The target is an ImmA/IrrE family metallo-endopeptidase from Actinobaculum sp. 352: MMSFTDLCDYAHEIDVTIVWARMAGTYAAAVDAATRTVYLDNRLDQHPAELVSAFAHELGHLALGHVGPQDAKGEDRADEWAARRLISPVEYAAAERILGPNPFLLGVELGVTMRIVRAWQRVAASSPCVVSEPGVRLSSYSSRALPRVSGDEPDLLFDF

The starting design is a 93-residue minibinder: SEEFEEKIKEKAKEVIEEAEEKAKNGENEEAYENLKELAEEILKVVEEEGITKESLNKVLDLIEKYYDKVGFLIEAIDFIYAVVGIYRKALAQ

The two are predicted to dock like this:
Amino acid sequence: MMSFTDLCDYAHEIDVTIVWARMAGTYAAAVDAATRTVYLDNRLDQHPAELVSAFAHELGHLALGHVGPQDAKGEDRADEWAARRLISPVEYAAAERILGPNPFLLGVELGVTMRIVRAWQRVAASSPCVVSEPGVRLSSYSSRALPRVSGDEPDLLFDF
Amino acid sequence: SEEFEEKIKEKAKEVIEEAEEKAKNGENEEAYENLKELAEEILKVVEEEGITKESLNKVLDLIEKYYDKVGFLIEAIDFIYAVVGIYRKALAQ
Repeated sequence: MMSFTDLCDYAHEIDVTIVWARMAGTYAAAVDAATRTVYLDNRLDQHPAELVSAFAHELGHLALGHVGPQDAKGEDRADEWAARRLISPVEYAAAERILGPNPFLLGVELGVTMRIVRAWQRVAASSPCVVSEPGVRLSSYSSRALPRVSGDEPDLLFDF
Repeated sequence: SEEFEEKIKEKAKEVIEEAEEKAKNGENEEAYENLKELAEEILKVVEEEGITKESLNKVLDLIEKYYDKVGFLIEAIDFIYAVVGIYRKALAQ
């Protein structure tokens, strides 16, 4: 189960720049594949579950080789990529046993958004044995706070 | 206790006013109208039923119904988490 710091370490490993900005009008994260830059809205600091979920989702687009706007299936794949890294099968099973299957309650317990829980549930339904992504050893990354890379707010607003 | 109920009601009323004002100001009009509706429905549930496990299920159903329509608004996320947080604290007593 990856933390924000683990995601920052992963982003550094794959040469991704993180930019914090005040996005106009909406609560947003976005990715620009050409510049390998992930944009995070400054207000995400107040919402850790949204922060890690949005960040992992955008990193998922890069990891999956997505360029430009994606259709619903592409967005689902990025959510599934994120879910595999943010949710432990053991912790999910324990949470569901206590709280039931409601994706918002599970998200609160697991520290992720409802969308990421829904993505986990889709993956688990199609492959009930194992849902963790093999070959990416995220727990071996050294955790450290990345300096906030901040500039003027970009006019790049991407749906994800 | 009634303290938790009043906290939710106060938060819902604040969000209704904010959402209504922001819907009039143009951008994300439909999303802010949906946020107002969500807050009005949650307010009604709490006013009519108080904080119970049964009314929590109704609130969770409302959140699930509206989430895709409002979830990109920071005000909606703030509201949704506050309401469920208060519910969980009240029911844990």

The site spans target helices carrying R43, E50, F104, L105, V108, M114 and R118, together with loop residues G25 to A28 and H47. The binder faces it mainly with helices 3 and 4 and the loop between them. All structures and mutation effects here are inferred from computed models, not measured. Each step mutates the incumbent, the best design so far.

## Step 1: V84I

Binder V84, in helix 4, rests against target F104. With V84I, the modelled interface is essentially unchanged. Isoleucine also reaches target V108 and the binder moves somewhat, but the extra hydrophobic contact brings no evident gain. The starting design remains the incumbent.

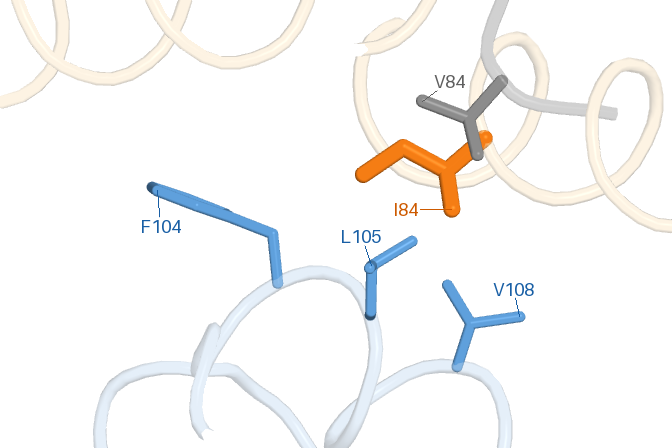
V84I beside target F104, L105 and V108, with the old side chain gray, the new one orange and target residues blue. Only one of the repeated predictions is pictured each time, with dashes for its possible hydrogen bonds; the description keeps to bonds found in a majority of the models.

## Step 2: L60N

L60N replaces a helix 3 leucine that lies against target L105. Computed binding goes down sharply, and the model cannot place the binder reliably. A shorter, polar side chain probably makes a poor partner for this hydrophobic surface.

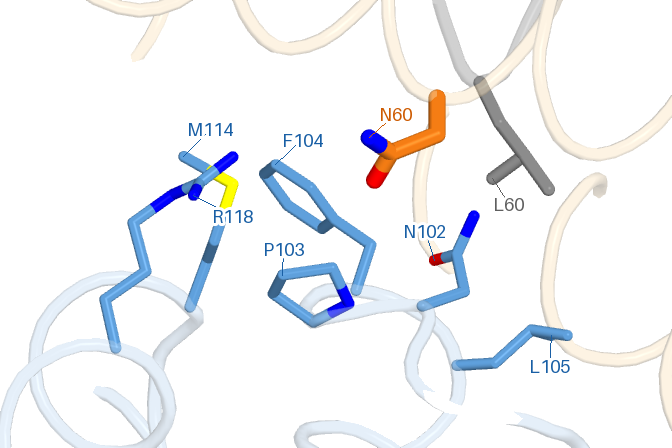
L60N with target N102, F104, L105 and nearby residues.

## Step 3: I74F

At the start of helix 4, I74 touches target Y27, R43 and H47. I74F scores far above the incumbent and takes its place. The ring contacts target R43, L44 and H47, and as the binder resettles, its E64 meets target P103. A broad aromatic face likely covers this patch better than branched isoleucine.

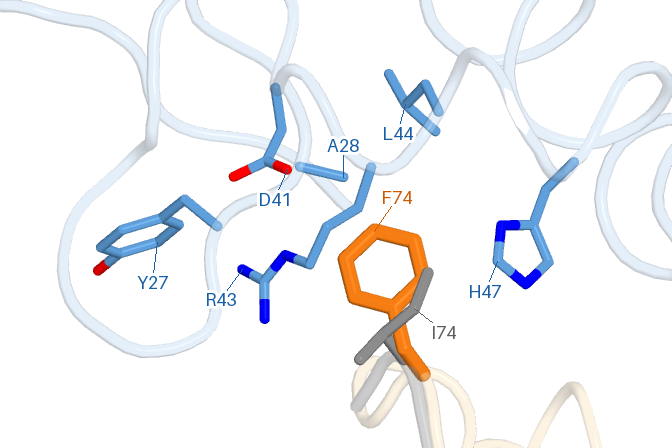
I74F among target Y27, R43, L44 and H47.

## Step 4: Y81F

Y81F removes the hydroxyl from a helix 4 tyrosine that hydrogen-bonds to target E50 and contacts F104 and V108. The modelled interface deteriorates greatly. The ring now lies by target A49, G107, V108, T113 and M114. In the altered arrangement, binder I80 leaves target F104, and binder E64 loses both target P103 and a salt bridge to R118. The hydrogen bond probably helps hold the whole binder in register.

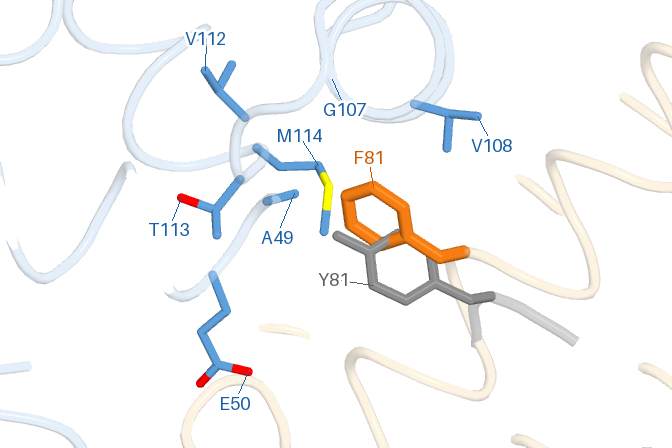
Y81F near target A49, E50, V108 and M114.

## Step 5: L60H

In the incumbent, L60 contacts target N102 and L105. The calculation strongly disfavors L60H and finds no dependable binding arrangement. Histidine's polar, flat ring seems unable to reproduce leucine's aliphatic fit.

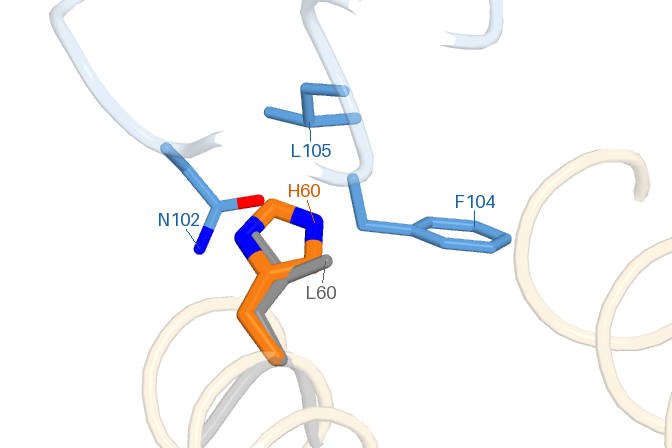
L60H, laid onto the earlier design's pose, with target N102, F104 and L105.

## Step 6: F72Y

F72, in the binder's connecting loop, touches target T26 and F160. F72Y scores level with the incumbent and is not kept. Tyrosine retains target T26 and trades F160 for A28, suggesting that this spot accommodates either aromatic ring.

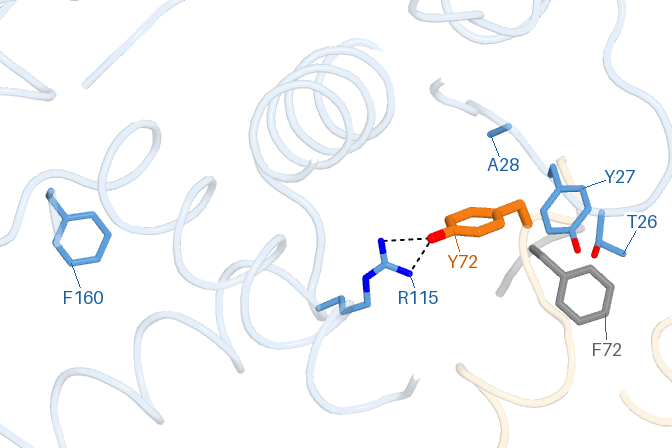
F72Y beside target T26, A28 and F160.

## Step 7: V84R

V84R puts a long, charged side chain where valine meets target F104. Computed binding holds steady, and valine stays. Arginine contacts target F104 and V108, as isoleucine did. Perhaps its aliphatic stem supplies the contact while the charge remains in solvent.

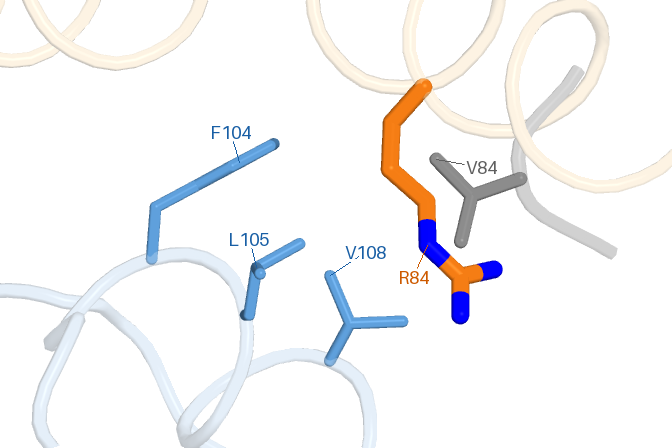
V84R with target F104, L105 and V108.

## Step 8: I63P

Helix 3 residue I63 leans on target F104. I63P scores below the incumbent. Proline still touches F104 and adds target M114, but binder E64 loses target P103 and the loop contacts rearrange. Lacking a backbone NH, proline probably distorts the helix.

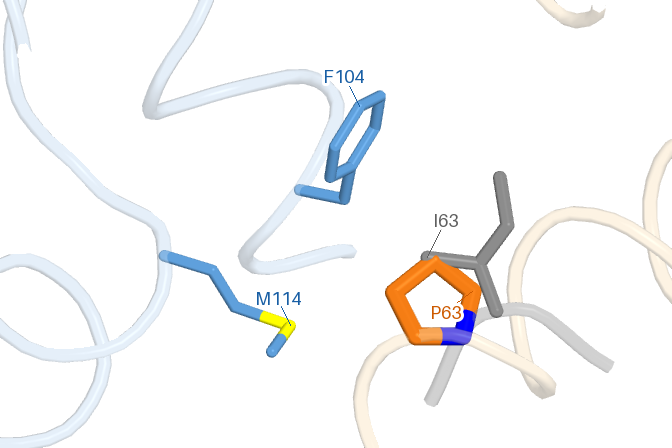
I63P next to target F104 and M114.

## Step 9: D78E

D78E lengthens a helix 4 acid that hydrogen-bonds to target H47. The calculation has no real preference, so aspartate remains. Glutamate touches H47 without the hydrogen bond, while binder F72 moves from target T26 to A28 and L44. Either the bond matters little or the new contacts offset its loss.

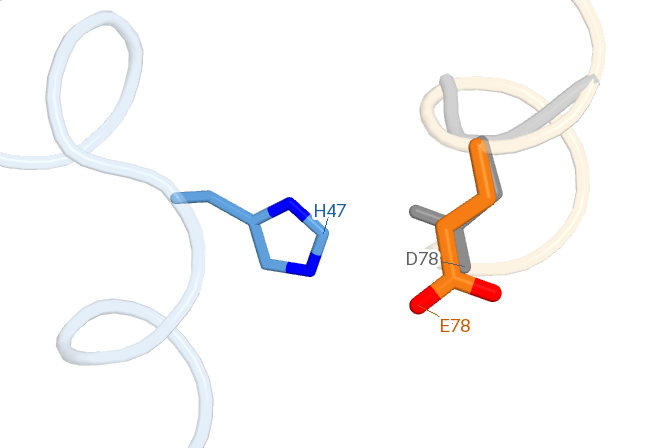
D78E beside target H47.

## Step 10: L60F

L60F places an aromatic ring where leucine meets target N102 and L105. The variant falls far below the incumbent. Phenylalanine contacts target F104 and L105 but loses N102. Hydrophobicity alone appears insufficient here, so size and shape probably matter too.

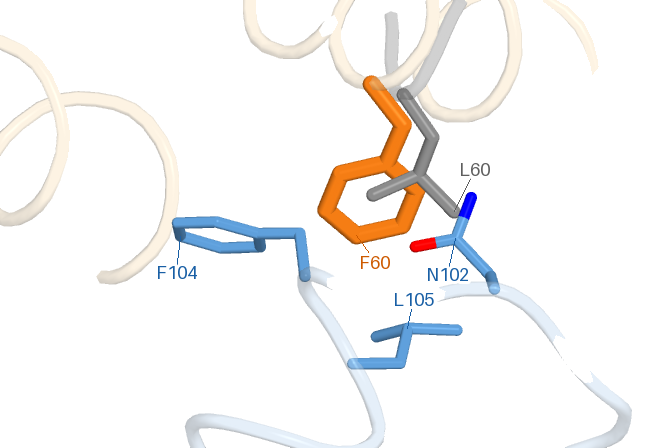
L60F with target N102, F104 and L105.

## Step 11: I77A

I77, in helix 4, contacts target E50 and F160. Trimming it with I77A leaves computed binding about where it was, and the mutation is not adopted. Alanine only grazes target H47 and E50, which suggests that isoleucine's bulk contributes little.

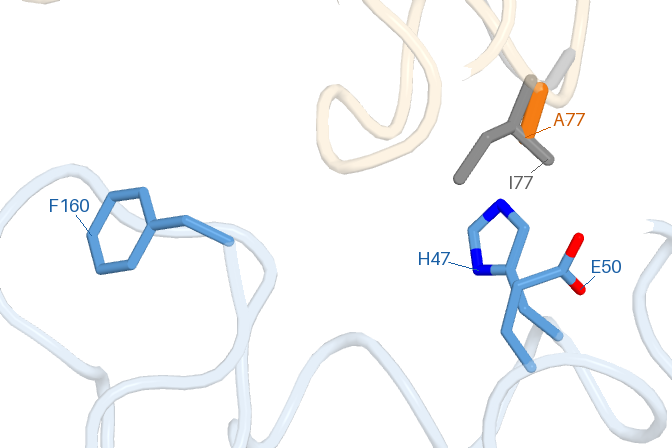
I77A near target H47, E50 and F160.

## Step 12: R88Y

Late in helix 4, R88 makes only glancing contact with target L99, L105, V108 and E109. With R88Y, the modelled interface deteriorates. Tyrosine settles against target L105 and the binder is repositioned. Losing a positive charge near target E109 may contribute, though the contacts give no clear explanation.

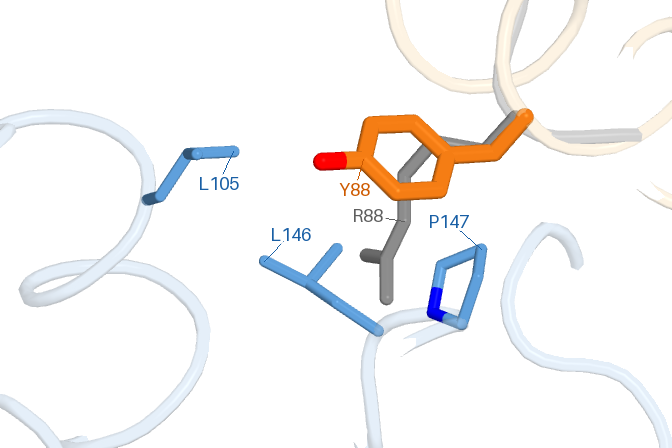
R88Y near target L105, L146 and P147, with the old binder laid onto the new pose.

## Step 13: F74E

F74E swaps the ring against target R43, L44 and H47 for an acid. Computed binding goes down. Glutamate forms a salt bridge with target R43 but gives up L44 and H47, and new contacts from binder I77 and R88 do not make up the difference. As in step 3, broad coverage of this patch seems to be what counts.

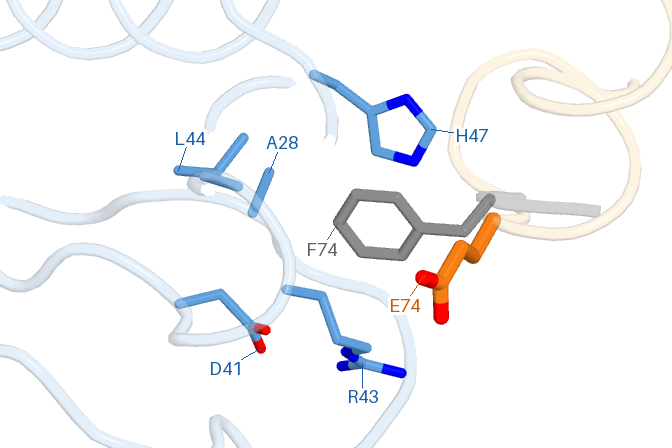
F74E among target D41, R43, L44 and H47.

## Step 14: L60Y

L60Y replaces the leucine against target N102 and L105 with tyrosine. It is heavily disfavored by the calculation. Like phenylalanine, it touches target F104 and L105 and loses N102. Taken together, the substitutions here suggest a close fit for leucine that neither polar nor aromatic side chains match.

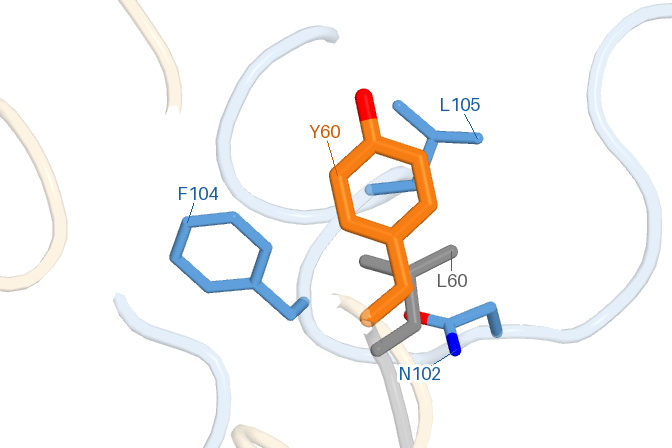
L60Y with target N102, F104 and L105.

## Step 15: Y67E

Y67, in helix 3, lies against target M114. With Y67E the modelled interface improves, and this variant becomes the incumbent. Glutamate keeps the M114 contact and adds a salt bridge to target R118. Binder L60 also gains target F104, and binder I63 gains M114. The likely benefit is a new charge pair that costs none of the position's existing contact.

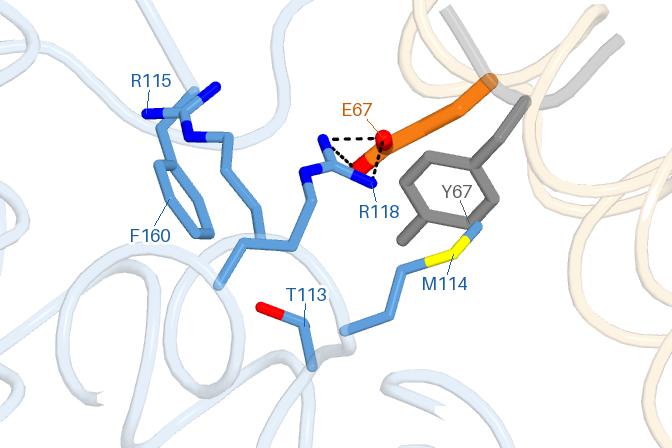
Y67E beside target M114, R115 and R118.

## Step 16: E17K

E17K reverses the charge of a helix 1 residue with no consistent target contact. The modelled interface neither improves nor deteriorates appreciably, and the incumbent stands. Lysine also stays clear of the target, which probably explains the indifference.

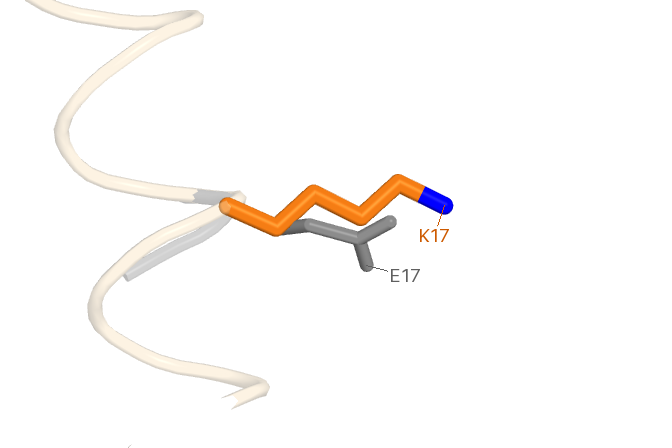
E17K, with no target residue close enough to be drawn.

## The resulting design

The best design carries I74F+Y67E. It scores far above the start, and its interface is predicted with confidence.

Its sequence is: SEEFEEKIKEKAKEVIEEAEEKAKNGENEEAYENLKELAEEILKVVEEEGITKESLNKVLDLIEKYEDKVGFLFEAIDFIYAVVGIYRKALAQ

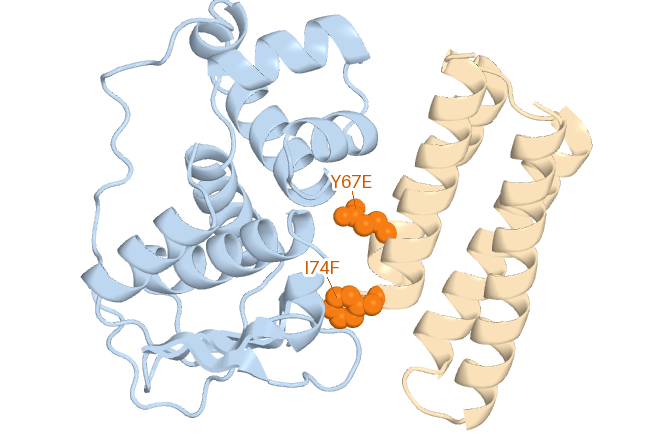
The whole final complex, with the target pale blue, the binder pale orange and the side chains that differ from the start as orange spheres.

## What this target wants

The predictions favor a binder that covers the hydrophobic surface around target F104 and L105. Binder L60 is central to this, and asparagine, histidine, phenylalanine and tyrosine there all greatly lower computed binding. Nearby I63 lies against target F104 and M114, and proline is best avoided in that helix position.

At binder position 74, the calculation prefers phenylalanine across target R43, L44 and H47 to either isoleucine or glutamate. At 81 it favors tyrosine, whose hydroxyl bonds to target E50. At 67 it favors glutamate, which joins binder E64 in pairing with target R118. A salt bridge thus appears to help when it adds to existing contact, as at 67, but not when it displaces a well-fitted ring, as at 74.

Binder positions 72, 77, 78 and 84 tolerate the replacements tried, as does position 17 away from the site. At 88, arginine is preferred to tyrosine.